# Nanobody mutations against a molluscan FHA domain-containing protein

The target was an FHA domain-containing protein from Mollusca.

Target sequence: MLFMGREECDIVVKSQTVDKRHAVITFDHYLDKFKIKDLSTVNGTYVNDARIHDQEYVALDHMDSLRLGYDILFEIIHTIQEWMS

Starting nanobody: QVQLVESGGGLVQPGGSLRLSCAASGFTFSKSQMNWYRQVPGQGLEWVTSISSRGRTLYADSVKGRFTVSRDNPKSTVSLQMNSLKPEDTGVYYCMAYEIGRVIEAHWGQGTQVTVSS

Computed backbone of the complex, before any changes:
């Protein structure tokens, strides 16, 4: 589990539009896929410009764009896998 | 030590074009995501466009088809070609960089003024 947020997360996004604990990325070993869930945030989490529901994990692929609040981050999966290699 | 310096702003007639540049230093530019924002009079900051470290682009609906963002990694520059300019595009344009890592922090330039007026 990798937490994303403004403070004290595995991936820190220093932005006032991002909640302190904004989203969580997990790897589903059964499906061999990364997934992301919104943590009931004020400004939301978006995958490819579509807001995701805070009660569900959504697949997050290498070429997907991720938006936390108003902060758009491209290709974050590439970055995560670079750290794991 | 991070520095972003925008240039290329000015006064232009409606329908005209401008090319903005942002010169970057003090970080690993080739691993950064670059962004353009604008401050429109009487409004907050508005996201305009972003370009990933790998060259993928995304645009706000209000500028799609008129604006083109590009980057030159050897020169550590990002550019914004603005065509078919409208009075609504008037504002201060800011370059912003995300260094992509475990800590993602925005670095802002000082801005360059774009005025679209007849």
């Amino acid at each position: 589990m990798l937490f994303m947020g403004r403070e004290e997360c595995d991936i820190v996004v220093k932005s006032q539009t991002v909640d302190k604990r904004h989203a969580v990325i997990t790897f589903d070993h059964y499906l061999d896929k990364f997934k992301i869930k919104d943590l009931s945030t004020v400004n939301g989490t978006y995958v490819n410009d579509a807001r995701i529901h805070d009660q569900e994990y959504v697949a997050l692929d290498h070429m997907d764009s991720l938006r936390l609040g108003y902060d758009i981050l491209f290709e974050i999966i590439h970055t995560i896998q670079e750290w794991m290699s | 030590q991070v520095q972003l310096v925008e240039s290329g702003g000015g006064l232009v007639q409606p329908g005209g074009s401008l090319r903005l540049s942002c010169a970057a230093s003090g970080f690993t530019f080739s691993k950064s995501q670059m962004n353009w924002y604008r401050q429109v009079p009487g409004q907050g900051l508005e996201w305009v466009t972003s370009i990933s470290s790998r060259g993928r682009t995304l645009y706000a609906d209000s500028v799609k088809g008129r604006f083109t963002v590009s980057r030159d990694n050897p020169k550590s520059t990002v550019s914004l070609q603005m065509n078919s300019l409208k009075p609504e595009d008037t504002g201060v344009y800011y370059c912003m960089a995300y260094e992509i890592g475990r800590v993602i922090e925005a670095h802002w330039g000082q801005g360059t003024q774009v005025t679209v007026s007849s």

All structures and binding effects described here were predicted computationally, and none was measured.

## CDR1 and CDR3 along the target backbone

The first variant changed Q to M at position 33 of the binder and was inferior to the starting design by the score. In CDR1, Q33 had hydrogen-bonded to the backbone of target I72 and F74. Methionine has similar reach but no amide to make those bonds, which may explain why no reliable binding mode emerged.

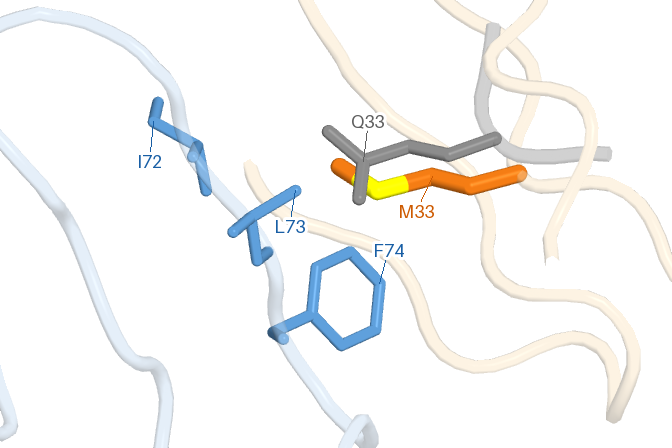
Q to M at position 33 near target I72, L73 and F74, with the old side chain gray, the new one orange and target residues blue. The close-ups each come from a single predicted structure, whose polar contacts are dashed; a bond that most other predictions lack is treated as absent in the text.

Pairing R to N at position 102 with V to F at position 103 gave a far inferior score. In CDR3, R102 had made a backbone hydrogen bond with target V12 and leaned on W83, while binder V103 touched target V12 and K14. The variant could not be placed with confidence, so its contacts offered no explanation. The starting design remained the running best.

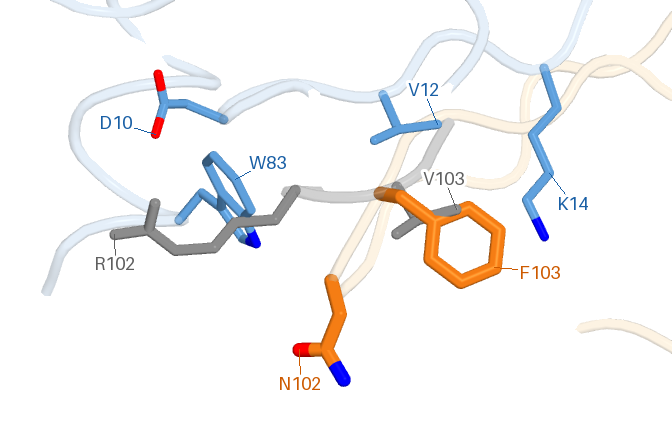
R to N at position 102 and V to F at position 103, with target D10, V12, K14 and W83.

L to Y at position 58, together with I to L at position 104, proved superior by the score, and both mutations were carried forward. In CDR2, Y58 kept the contact with target F74 and added a hydrogen bond to E75, which leucine's side chain cannot make. Binder L104 preserved the backbone pairing with target V12 and K14 and the packing against V13 and L73, but lost I11.

Elsewhere, binder W47 reached target F74, and binder G101 and R102 formed hydrogen bonds with target W83, while some CDR2 contacts disappeared. The new bond to E75 may have helped, but neither mutation was tested alone.

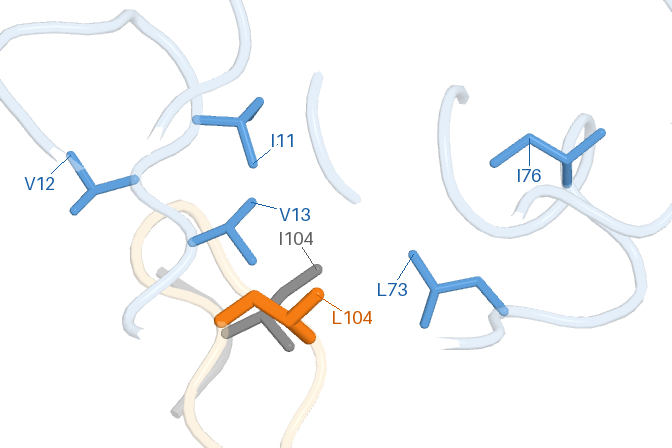
I to L at position 104 among target I11, V12, V13, L73 and I76.

## CDR2 beside target F74 and E75

With S to V at position 50, the design scored as inferior to the running best. Both side chains rested against target F74, but the binder shifted: its W47 left F74, and its Y58 lost the hydrogen bond to target E75. Although other CDR2 contacts formed, the branched valine was probably too bulky for the previous arrangement.

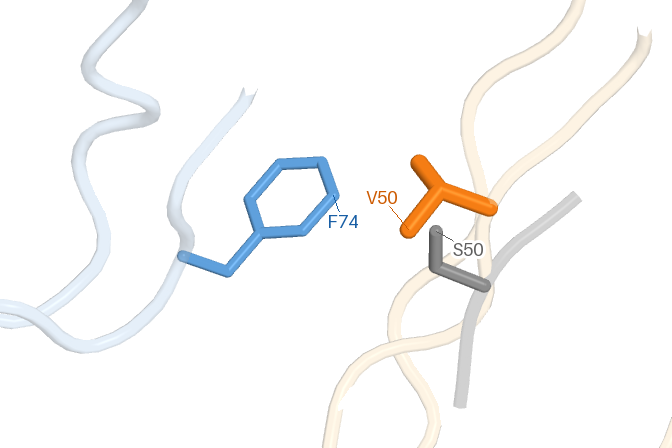
S to V at position 50 beside target F74.

Changing S to E at position 52 was also inferior by the score. In the running best, S52 hydrogen-bonded to target E75. Glutamate touched target F74 and E75 but put its negative charge near that of E75, and binder R56 and Y58 lost their contacts with that residue. Charge repulsion was a likely cause.

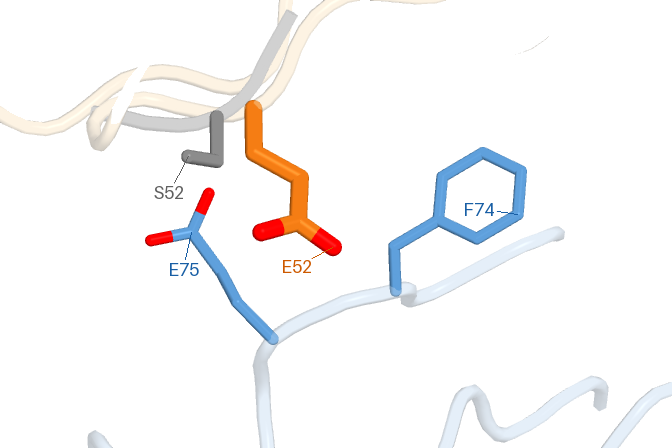
S to E at position 52 beside target F74 and E75.

## Side chains across the CDR loops

V to F at position 103, this time alone, yielded an inferior score. Valine touched target K14 in the running best, and phenylalanine reached V12 as well, but binder R102 lost its hydrogen bond to the backbone of target W83. The ring may have unsettled the neighboring part of the loop, and valine was retained.

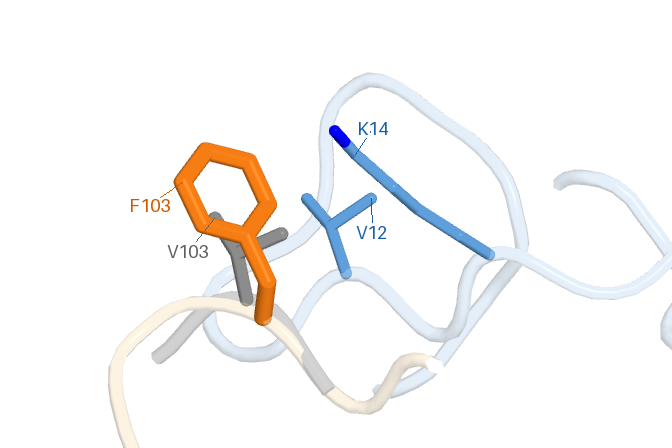
V to F at position 103 with target V12 and K14.

A variant combining Q to W at position 33 and I to Y at position 100 was far inferior by the score. Q33 had bonded to the target backbone and I100 had rested on target T79, whereas the aromatic pair produced no dependable pose. Losing the glutamine amide was a plausible cause, given the methionine result, though Y100 could have contributed.

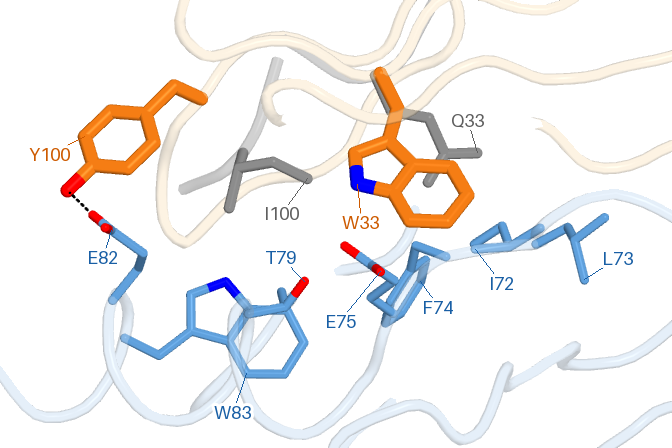
Q to W at position 33 and I to Y at position 100, with target residues including I72, F74 and T79.

Mutating Y to A at position 58 left the design inferior to the running best by the score. Alanine still touched target F74 but could not hydrogen-bond to E75, and binder W47 and S50 both came away from target F74. This suggested that a large side chain here also supported the surrounding packing.

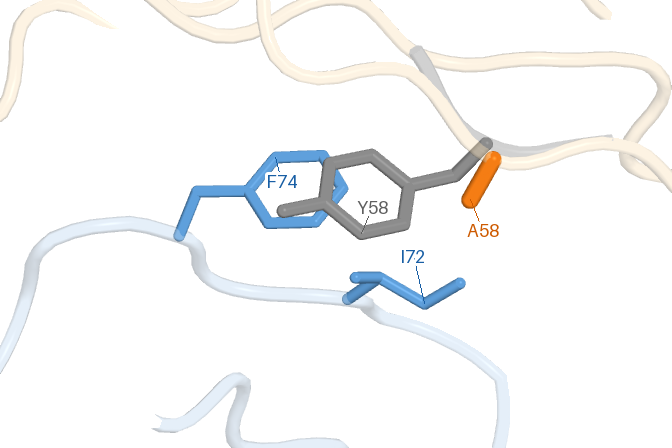
Y to A at position 58 near target I72 and F74, with the old binder superimposed on the new pose.

L to Y at position 104 earned a superior score and became part of the running best. Tyrosine kept leucine's backbone bonds with target V12 and K14 and its contacts with V13 and L73, while extending to I11 and I76. Binder G101 and R102 gave up their hydrogen bonds with target W83, and R102 lay against it instead. The gain in predicted binding probably came from the ring covering more of this hydrophobic patch.

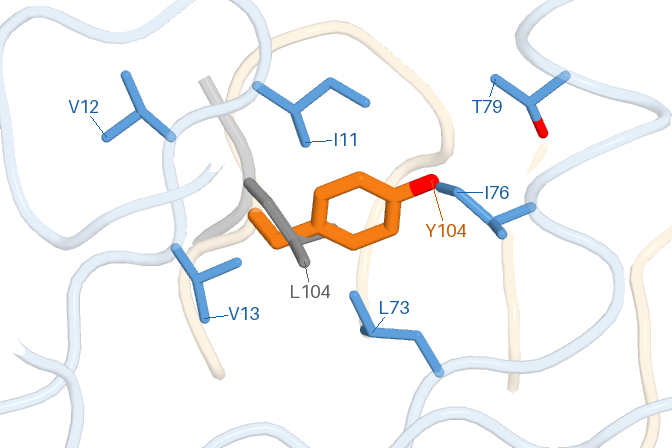
L to Y at position 104 among target I11, V12, V13, L73, I76 and T79.

Y to L at position 98 plus R to T at position 102 came out inferior by the score. L98 still touched target L73 but lost tyrosine's hydrogen bond and packing with D71. Binder T102 kept both the backbone bond with target V12 and the contact with W83. The loss at D71 was therefore the likelier explanation, although the mutations were not separated.

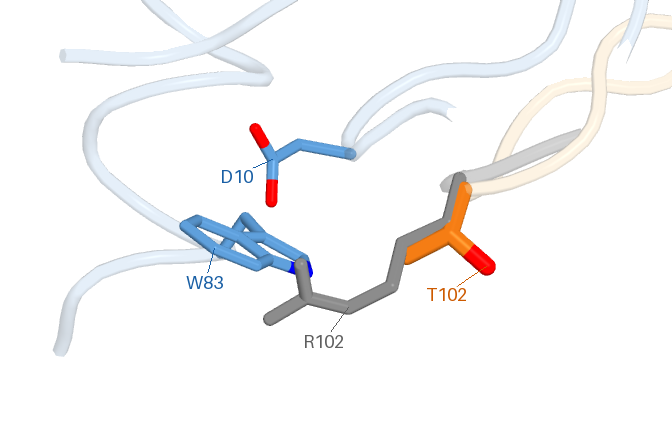
R to T at position 102 near target D10 and W83.

## Around target M63, E75 and H78

The variant with Y to M at position 58 scored as far inferior. Methionine lay against target S65, I72 and F74 but offered no hydrogen bond to E75, and binder W47 lost contact with target F74. A flexible chain may have been a poor substitute for a flat ring, though the contacts did not explain why the drop was so large.

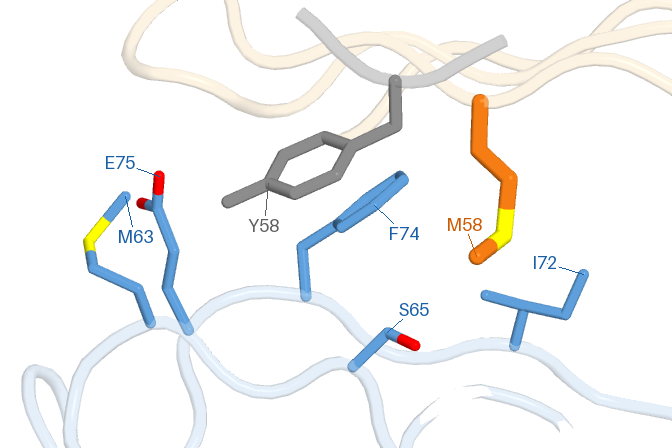
Y to M at position 58 with target M63, S65, I72, F74 and E75.

S to T at position 52 and Y to W at position 58 were jointly superior by the score, and both entered the running best. Threonine retained serine's hydrogen bond and packing with target E75. Tryptophan gave up tyrosine's hydrogen bond but spread across target M63, F74 and E75, and binder R54 also settled against E75.

A hydrogen bond from position 58 thus seemed dispensable, and a broad aromatic surface better accounted for the results there. How much each mutation contributed remained unresolved.

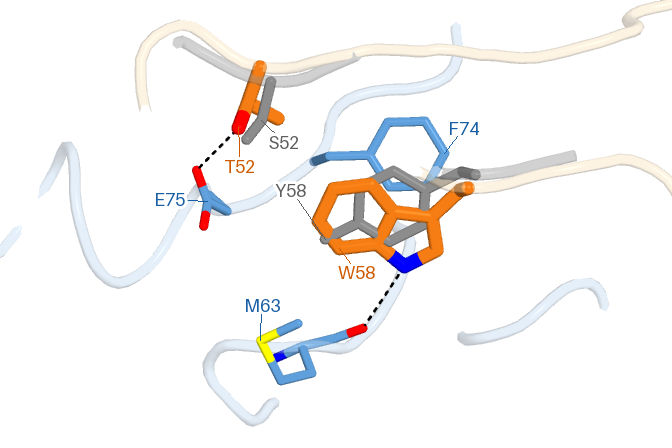
S to T at position 52 and Y to W at position 58, with target M63, F74 and E75.

Changing T to S at position 52 along with R to K at position 54 made the score far inferior. S52 touched target E75 without hydrogen-bonding to it. K54 kept a hydrogen bond to target H78 but lost arginine's packing against E75 and H78. Binder R56 and W58 also separated from target E75 and M63, respectively. Since charge was preserved, arginine's flat guanidinium group, threonine's methyl group or both may have helped organize the loop.

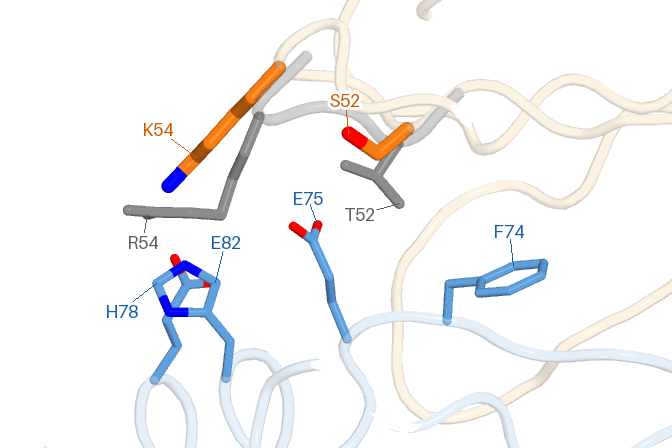
T to S at position 52 and R to K at position 54, with target F74, E75, H78 and E82.

## CDR3 near target W83

R to I at position 102 left the score essentially unchanged, so the running best kept arginine. Isoleucine maintained the backbone bond with target V12 and the contact with W83, and also touched M84. Binder R54 meanwhile gained a salt bridge to target E75. Position 102 apparently did not need a positive charge, consistent with a role played largely by its backbone.

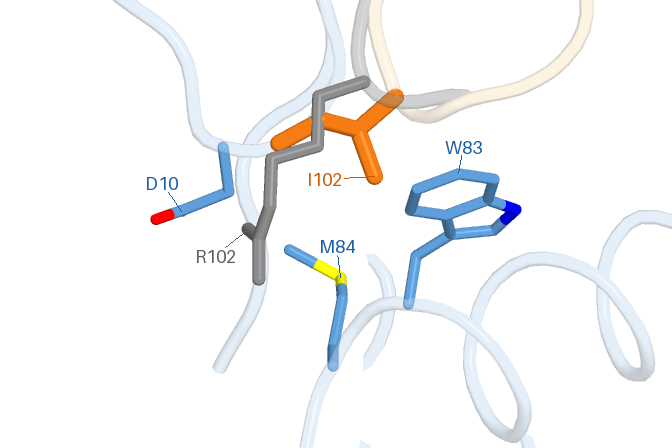
R to I at position 102 near target D10, W83 and M84.

## The target segment from D71 to E75

S to T at position 50, combined with R to N at position 54, was far inferior to the running best by the score. T50 touched target F74 as serine had. The shorter, neutral N54 hydrogen-bonded to target E75 but lost arginine's packing there and all contact with H78, and binder R56 also left E75. Either the reduced reach at 54 or the added branch at 50 could have been responsible.

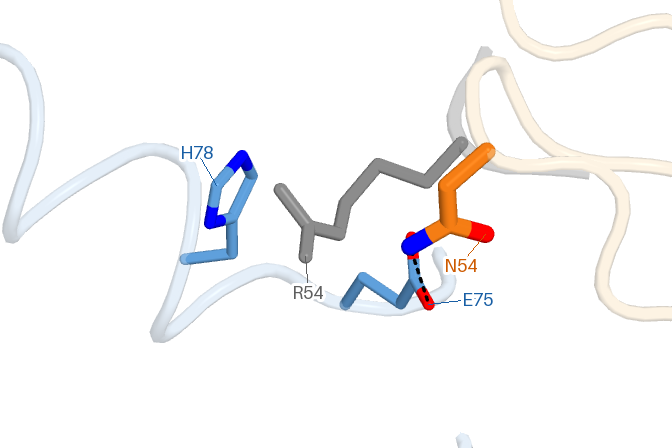
R to N at position 54 with target E75 and H78.

The single mutation S to F at position 50 produced a far inferior score. Phenylalanine still met target F74, but binder R54 and R56 no longer lay against target E75, and binder W58 lost target M63. As with valine, extra bulk here seemed to displace neighboring contacts.

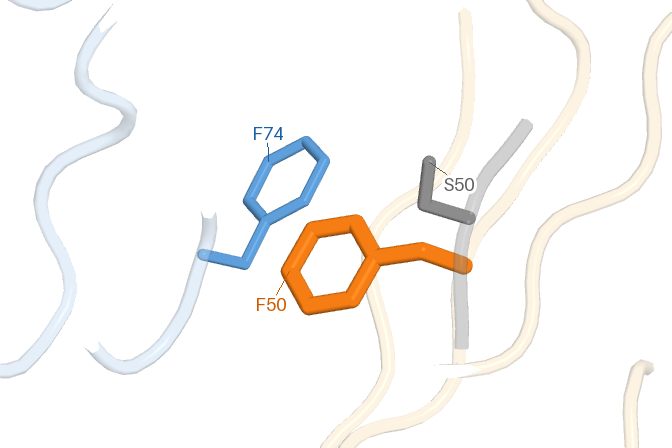
S to F at position 50 beside target F74.

With Q to L at position 33 and Y to N at position 98, the design was far inferior by the score. No trustworthy complex was predicted. Leucine could not reproduce glutamine's bonds to the backbone of target I72 and F74, and asparagine was probably too short to replace tyrosine against target D71 and L73.

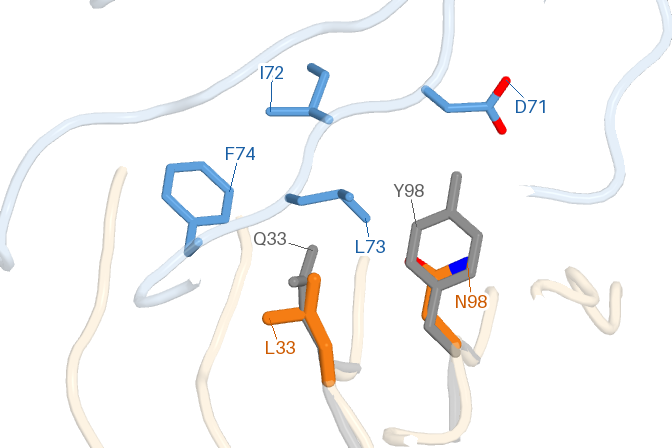
Q to L at position 33 and Y to N at position 98 near target D71, I72, L73 and F74, with the variant superimposed on the earlier pose.

Q to I at position 33 alongside I to H at position 100 likewise scored as far inferior, and neither was kept. I33 only grazed target I72 and L73, without glutamine's hydrogen bonds, while H100 left target T79 and just brushed E82. The binder moved, taking its W47 and S50 off target F74 and its Y104 off target L73. New CDR3 bonds to target W83 apparently did not compensate. Loss of Q33 was again a suspect, though histidine may have shared the blame.

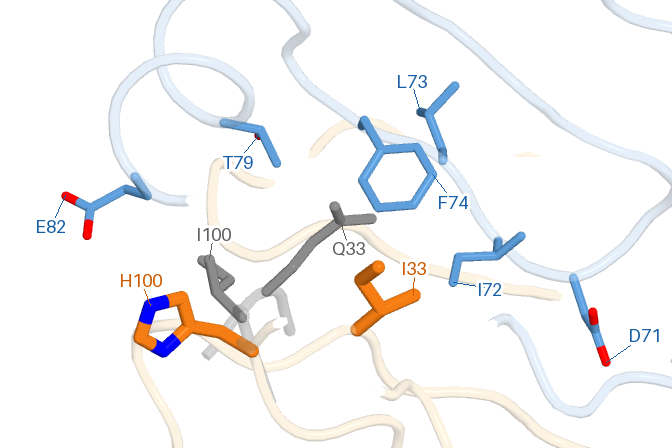
Q to I at position 33 and I to H at position 100, with target residues including I72, L73, F74, T79 and E82.

## What this target wants from a binder

The best design overall was: QVQLVESGGGLVQPGGSLRLSCAASGFTFSKSQMNWYRQVPGQGLEWVTSITSRGRTWYADSVKGRFTVSRDNPKSTVSLQMNSLKPEDTGVYYCMAYEIGRVYEAHWGQGTQVTVSS

It carried S to T at position 52, L to W at position 58 and I to Y at position 104. It was far superior to the starting design by the score, and its interface was predicted with confidence.

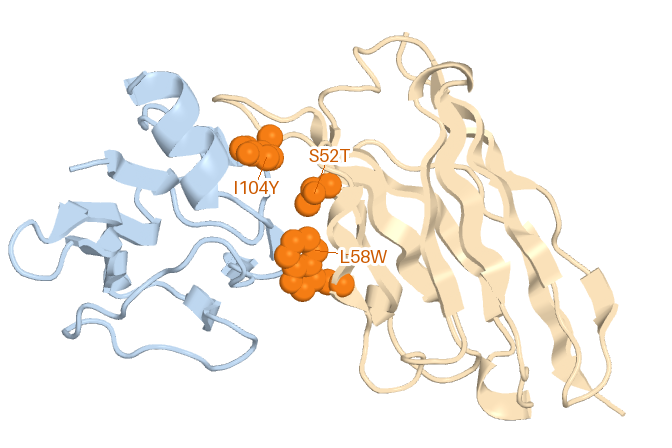
The final complex, with the target pale blue, the binder pale orange and side chains that differ from the start as orange spheres.

The predictions favored a binder that hydrogen-bonded to the target backbone, using Q33 against target I72 and F74 and the main chain of positions 102 and 104 against target V12 and K14. Around those bonds they preferred well-placed aromatics: Y104 over target I11, V13, L73 and I76, W58 across target M63, F74 and E75, and probably Y98 at target D71. In CDR2 they favored a small serine at 50, a hydroxyl-bearing residue at 52 facing target E75 and, judging from paired mutations, arginine at 54 reaching target H78. Position 102 accepted arginine or isoleucine.

The predictions argued against hydrophobic replacements for binder Q33, extra bulk at 50, a negative charge at 52, alanine or methionine at 58, and phenylalanine at 103. Larger side chains appeared to improve modelled binding where they reached more target surface while leaving the main hydrogen bonds to the target backbone and the neighboring packing in place.